Client: This site mixes greasy and aromatic side chains with positively charged lysines and an arginine. How does a binder cover such a surface while accommodating its polar groups? The target is a PH domain-containing protein from Bacillota, possibly just one domain of it, and the binder is an 89-residue minibinder.

Target: MNEKIELLKKIRISADKNYISDLRNNIVFTYVQVNKILFFSIDDYSLDEWNNAIKYINQKDLSFNTKKEAKKYLYILMFIKARLNDL

Starting binder: MSEEEELIEEIRELIRENGDNEEVFEQVGAIAQRPVSIKSVKRAAEALEKGASPAEEVDELFREILSFLKAILTEEQFERFLEAFDLDE

In silico complex, binder last:
């Protein structure tokens, strides 16, 4: 039986990447991969987990005061990468 | 057939075949987001690179995404998107 999957691992799996580090360098997301985040349960992860995922992927020291704002920011971060790659 | 007409027909086929399930919702969202302005995206990207938090440019981009989704999604689908981000407005 699978335990709760770590947030960065769940993002990696959703983005069809082989390594968590692939989320940082030359990130290429499809719009489908971005929209899979919608179905992640906000309450399955702590605020620190959401903020750490954003810091890891964006490589900036950013944090948010609510899980909902953090999830929105993660979504937008991935959307930007998808849209710019679609050029 | 124009690219816009192809996009609309693709959405209609996904809904017809699969109803409103999670995978179809992901694909409908992906199609509906293609028209998002590159200018808005670049402004948000620049704000993120500077480490702004919160950033007005990010909020503006999110509102543009919502506008396109509202125009294309059913009312129920759009509410599911808002619930994913807890937007009670």
């Amino acid at each position: 039986m699978n335990e709760k999957i770590e947030l960065l691992k769940k993002i990696r799996i959703s983005a069809d990447k082989n390594y968590i580090s692939d989320l940082r360098n030359n990130i290429v997301f499809t719009y489908v991969q971005v929209n899979k985040i919608l179905f992640f349960s906000i309450d399955d992860y702590s605020l620190d987990e959401w903020n750490n995922a954003i810091k890891y992927i964006n490589q900036k020291d950013l944090s948010f005061n609510t899980k909902k704002e953090a999830k929105k920011y993660l979504y937008i971060l991935m959307f930007i990468k998808a849209r710019l790659n679609d050029l | 057939m124009s690219e816009e007409e192809e996009l609309i027909e693709e959405i209609r086929e996904l809904i017809r075949e699969n109803g409103d399930n999670e995978e179809v919702f992901e694909q409908v969202g992906a199609i509906a987001q293609r028209p998002v302005s590159i200018k808005s995206v670049k402004r948000a990207a620049e704000a993120l690179e500077k480490g702004a938090s919160p950033a007005e440019e990010v909020d503006e981009l999110f509102r543009e995404i919502l506008s396109f989704l509202k125009a294309i999604l059913t009312e129920e689908q759009f509410e599911r998107f808002l619930e994913a981000f807890d937007l009670d407005e």

Consultant: Every structure and binding outcome here is a computer prediction, not a measurement. Each design is compared with the template, the best so far. Mutated residues belong to the binder, and the partners they touch belong to the target.

Client: What does V41L/F81V do? V41 in helix 3 touches target I80, R83 and L84; F81 in helix 5 touches L38 and Y75.

Consultant: It is predicted to diminish binding. L41 trades L84 for F79, and V81 loses Y75. Either change may loosen the fit.

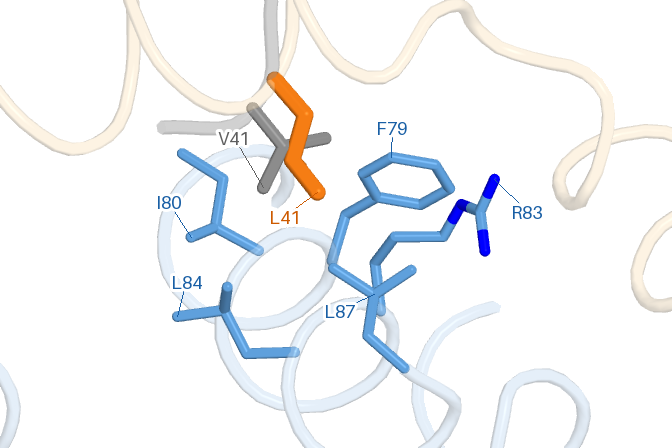
V41L beside target F79, I80, R83 and L84, with the old side chain gray, the new orange and target residues blue. Only one of the repeated predictions is pictured each time, with dashes for its possible hydrogen bonds; the discussion ignores those that don't recur across predictions.

Client: And A30V/V41Y/F85D? Besides changing V41, it replaces A30, against target Y31 and V32, and F85, against L38, K71, K72 and Y75.

Consultant: Predicted binding is far weaker, and no reliable bound arrangement emerges. Crowding by tyrosine or burial of aspartate's charge could be responsible.

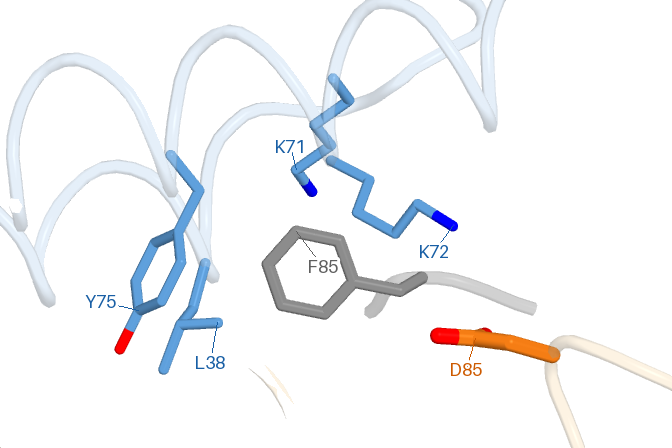
F85D laid onto the earlier design's pose, near target L38, K71, K72 and Y75.

Client: What about E22I/I38F? E22 in helix 2 meets target F39; I38 in helix 3 meets target R83 and L87.

Consultant: It is computed to be unfavorable. I22 keeps F39, while F38 exchanges R83 for L84. Binder E49 loses its salt bridge to K60, suggesting a wider shift.

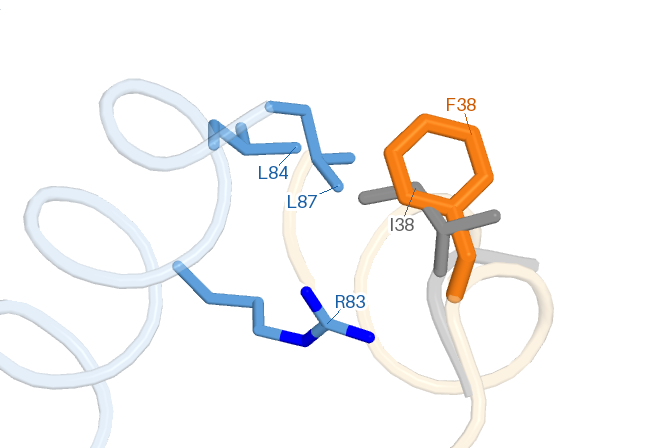
I38F with target R83, L84 and L87.

Client: V36W/A45Y? Loop residue V36 rests on target F79 and has a backbone hydrogen bond with R83; A45 grazes I80 and L84.

Consultant: This is predicted to diminish binding greatly, leaving no trustworthy complex. There may be too little room for two large rings.

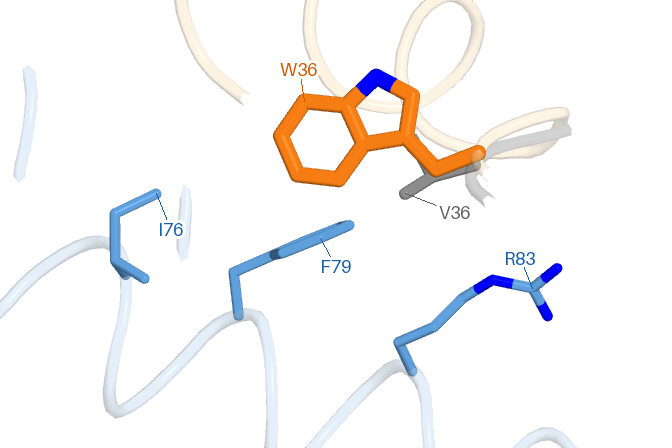
V36W near target I76, F79 and R83.

Client: E22Y/F25S/V36E? That changes the same loop position and two residues lying against target F39.

Consultant: Predicted binding is much weaker, and the binder cannot be placed with confidence. Serine and glutamate probably make poor covers for the target's phenylalanines.

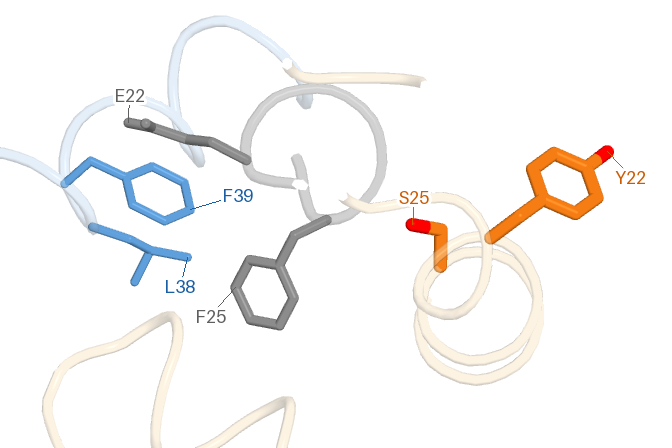
F25S and E22Y laid onto the earlier design's pose, beside target L38 and F39.

Client: L48I/F85I/D86E? L48 touches target Y73 and L77, F85 sits among L38, K71, K72 and Y75, and D86 pairs with K68.

Consultant: This is predicted to boost binding and becomes the template. I48 keeps both partners. I85 meets L38 and F39, with a backbone hydrogen bond to K71, and E86 hydrogen-bonds to the backbone of target I42. The binder's tail seems to settle differently, though no single mutation can be credited.

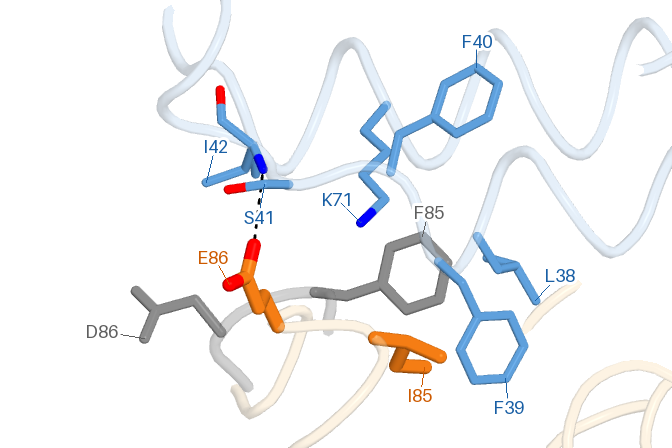
F85I and D86E near target L38, F39, I42 and K71, with the old binder laid onto the new pose.

Client: How does F81R/I85V/L87D fare? F81 now touches target F39, I85 covers L38 and F39, and binder L87 lies along K68, K71 and K72.

Consultant: It is computed to be unfavorable. R81 keeps F39, but V85 and D87 have no stable partners. Leucine's contact with the lysines' hydrocarbon stems may be worth more than an opposite charge.

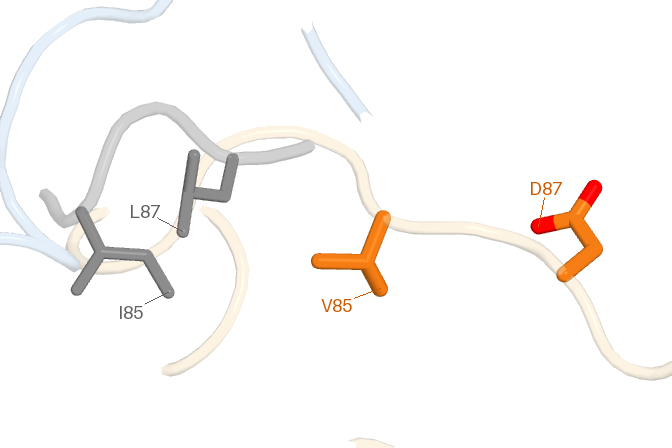
L87D and I85V, with the old binder laid onto the new pose and no target residue close enough to draw.

Client: A55L/F62W? Loop residue A55 has no lasting contact; F62 in helix 4 touches target L38, K72, Y75 and I76.

Consultant: Predicted binding is about the same, so the template stays. W62 keeps those partners and L55 reaches F64 and Y73, so added contact need not help.

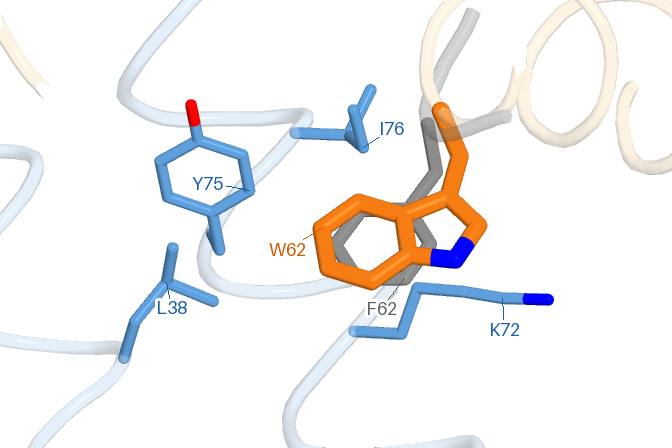
F62W among target L38, K72, Y75 and I76.

Client: E49D/A52E/D59G? E49 has a backbone hydrogen bond with target K60, A52 brushes target L62, and D59 forms a salt bridge with K72.

Consultant: It is computed to be neutral. D49 retains the bond and E52 stays peripheral. G59 loses the bridge, but binder E89 pairs with K72, perhaps compensating.

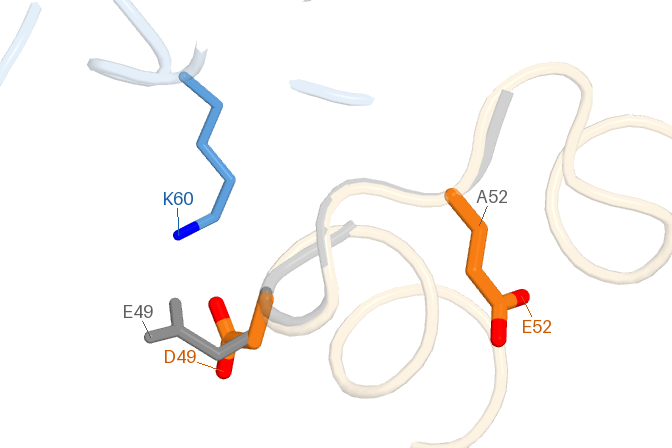
E49D and A52E near target K60.

Client: G51E/D59Y/F62I? G51 skims target K60, while D59 and F62 share K72, with F62 also reaching L38, Y75 and I76.

Consultant: Predicted binding hardly changes. E51 stays marginal, Y59 leans on K72, and I62 loses only L38. Apparently neither that salt bridge nor a ring at 62 is essential.

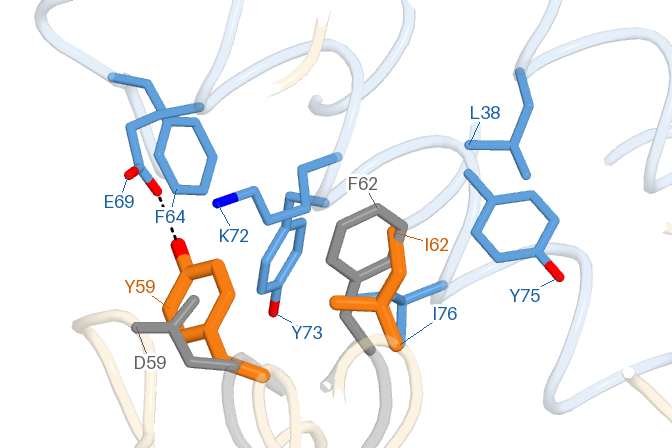
F62I and D59Y with target L38, K72, Y75 and I76.

Client: Q33Y/I48S/F62V? Alongside F62, this changes I48, on target Y73 and L77, and Q33, which touches Y31 and F79 and hydrogen-bonds to N35 and Y75.

Consultant: It is computed to be strongly unfavorable. Y33 preserves its contacts, but S48 only hydrogen-bonds to Y73, and V62 loses L38 and Y75. Reduced hydrophobic coverage is a likely cause.

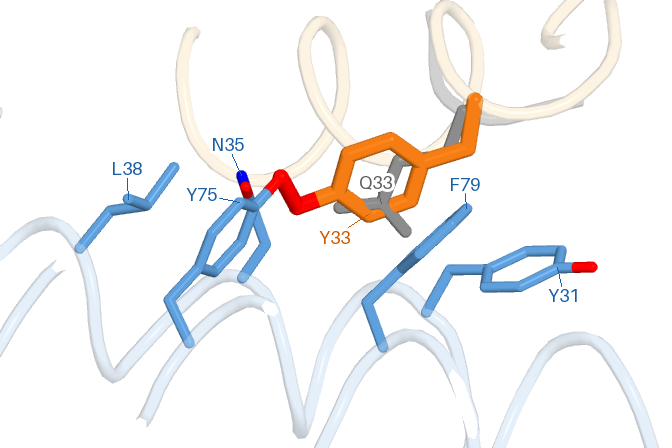
Q33Y among target Y31, N35, Y75 and F79.

Client: E26R/E49D? E26 touches target F39 and has a backbone hydrogen bond with N35, as E49 does with K60.

Consultant: Predicted binding is essentially unchanged. Those contacts all survive, plausibly because backbone bonds depend little on the side chain.

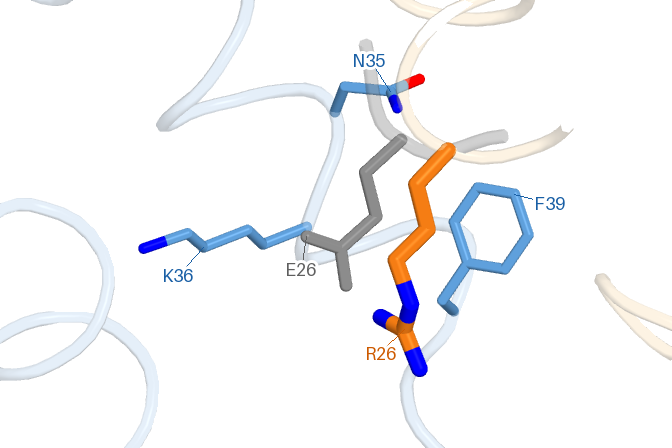
E26R beside target N35, K36 and F39.

Client: Q33E/F81Y? Q33 in helix 2 bonds to target N35 and Y75 amid aromatic rings, and F81 rests on F39.

Consultant: Predicted binding is stronger, making this the template. E33 keeps both hydrogen bonds and gains a backbone one with R83, while Y81 stays on F39. Negative charge may suit this basic surface, but the two mutations' effects cannot be separated.

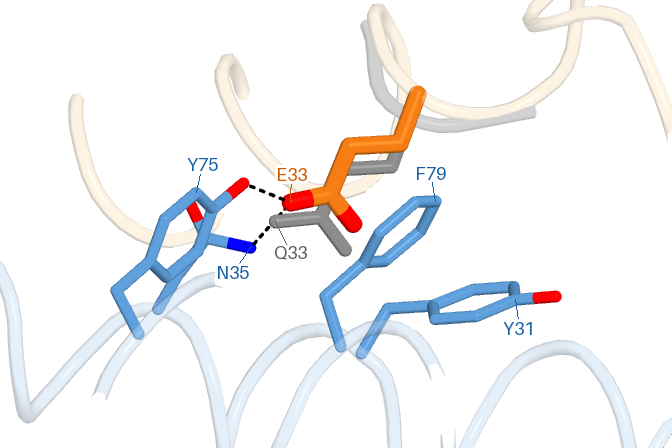
Q33E with target Y31, N35, Y75 and F79.

Client: A30K/K42M/F62I? A30 sits against target Y31 and V32, K42 grazes L84, and F62 now touches K72, Y75 and I76.

Consultant: This is predicted to diminish binding sharply. K30 loses its partners, M42 remains marginal, and I62 loses Y75. Since F62I is tolerated in an earlier design, suspicion falls on the long, charged lysine.

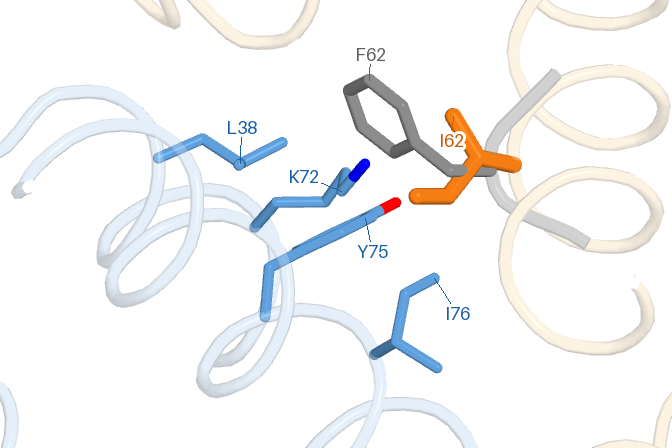
F62I near target L38, K72, Y75 and I76.

Client: F25Y/L61F/F62L? F25 meets target F39; in helix 4, L61 covers I76, F79 and I80, and F62 shares I76.

Consultant: Predicted binding is far weaker. Y25 keeps F39, but F61 loses I80 and binder L62 loses I76. Binder I65 also leaves F79, so the bulkier residue at 61 may displace the helix.

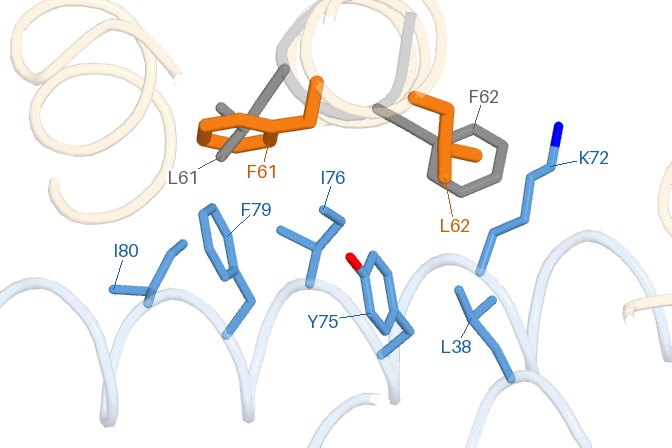
F62L and L61F facing target K72, Y75, I76, F79 and I80.

Client: I48N/F62E/L87Y? I48 covers target Y73 and L77, F62 covers K72, Y75 and I76, and binder L87 lines K68, K71 and K72.

Consultant: It is computed to be highly unfavorable. N48 hydrogen-bonds to N58 and Y73, E62 forms a salt bridge with K72, and Y87 disengages. The new polar bonds apparently cannot repay the lost hydrophobic packing.

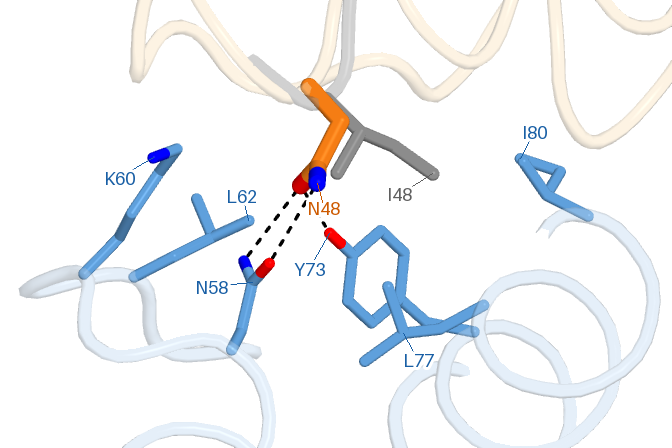
I48N near target N58, Y73 and L77.

Client: E26W/V41I/Y81R? E26 now pairs with target K36 and, like Y81, touches F39; V41 meets F79, I80, R83 and L84.

Consultant: Predicted binding is weaker. W26 gives up the salt bridge but touches N35, I41 keeps its partners, and R81 adds a hydrogen bond to N35. These contacts don't clearly explain the decline.

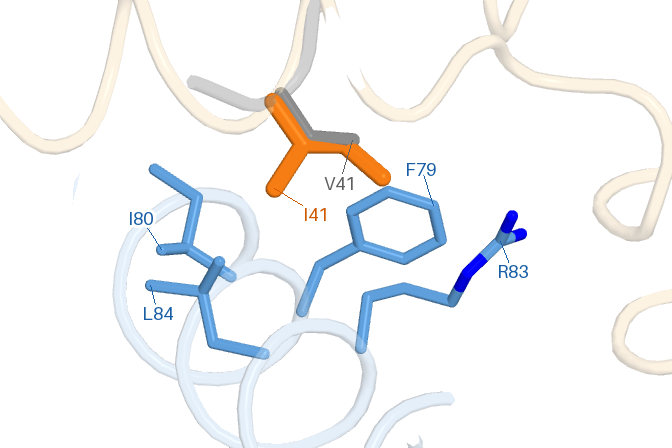
V41I among target F79, I80, R83 and L84.

Client: E26Q/L61V/F62Y? E26 has that K36 salt bridge, L61 touches target I76, F79 and I80, and F62 touches K72, Y75 and I76.

Consultant: It is computed to be favorable and is carried forward. Q26 keeps only F39, V61 releases I80, and Y62 retains its partners. Binder A44 and I48 now reach I80, and Y81 hydrogen-bonds to N35. The smaller valine may let helix 3 settle closer, though its effect isn't isolated.

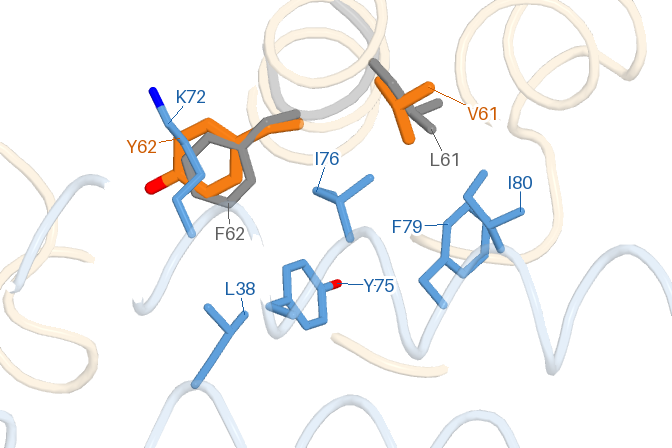
F62Y and L61V facing target K72, Y75, I76, F79 and I80.

Client: Which design is best overall?

Consultant: The one carrying E26Q/Q33E/L48I/L61V/F62Y/F81Y/F85I/D86E. Its predicted binding is far stronger than the starting binder's, and its interface is modelled with confidence.

Final binder: MSEEEELIEEIRELIRENGDNEEVFQQVGAIAERPVSIKSVKRAAEAIEKGASPAEEVDEVYREILSFLKAILTEEQFERYLEAIELDE

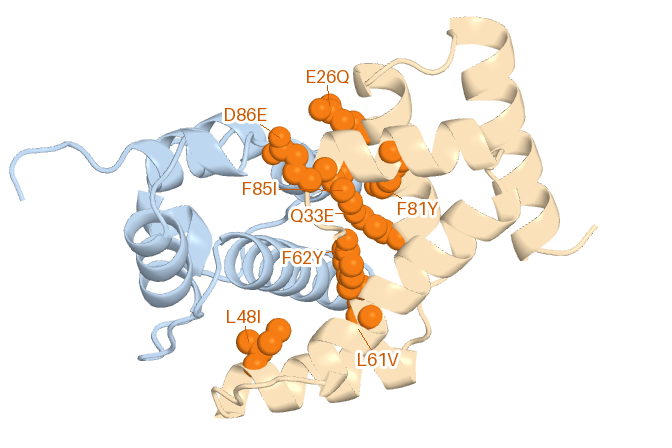
The whole final complex, with the target pale blue, the binder pale orange and side chains that differ from the start as orange spheres.

Client: So what does this target want from a binder?

Consultant: The predictions favor close hydrophobic coverage of the target helix bearing Y73, I76, F79 and I80, supplied by modest aliphatic side chains at binder 36, 41, 48, 58, 61 and 65. Binder 62 suits a sizeable residue spanning target K72, Y75 and I76.

They also favor alanine at binder 30 and a residue at 33 that hydrogen-bonds to target N35 and Y75. Target F39 is best served by aromatics at binder 25 and 81 and isoleucine at 85, while binder E86 and L87 hold the tail against target I42 and the lysines. Binder 26, 49 and 59 appear more forgiving.

Because the mutations come in groups, these preferences are inferences. Still, the predictions argue against enlarging binder 30, 36, 41 or 61, and against trading hydrophobic contact at 48, 62 or 87 for polar groups, even when a new hydrogen bond or salt bridge forms.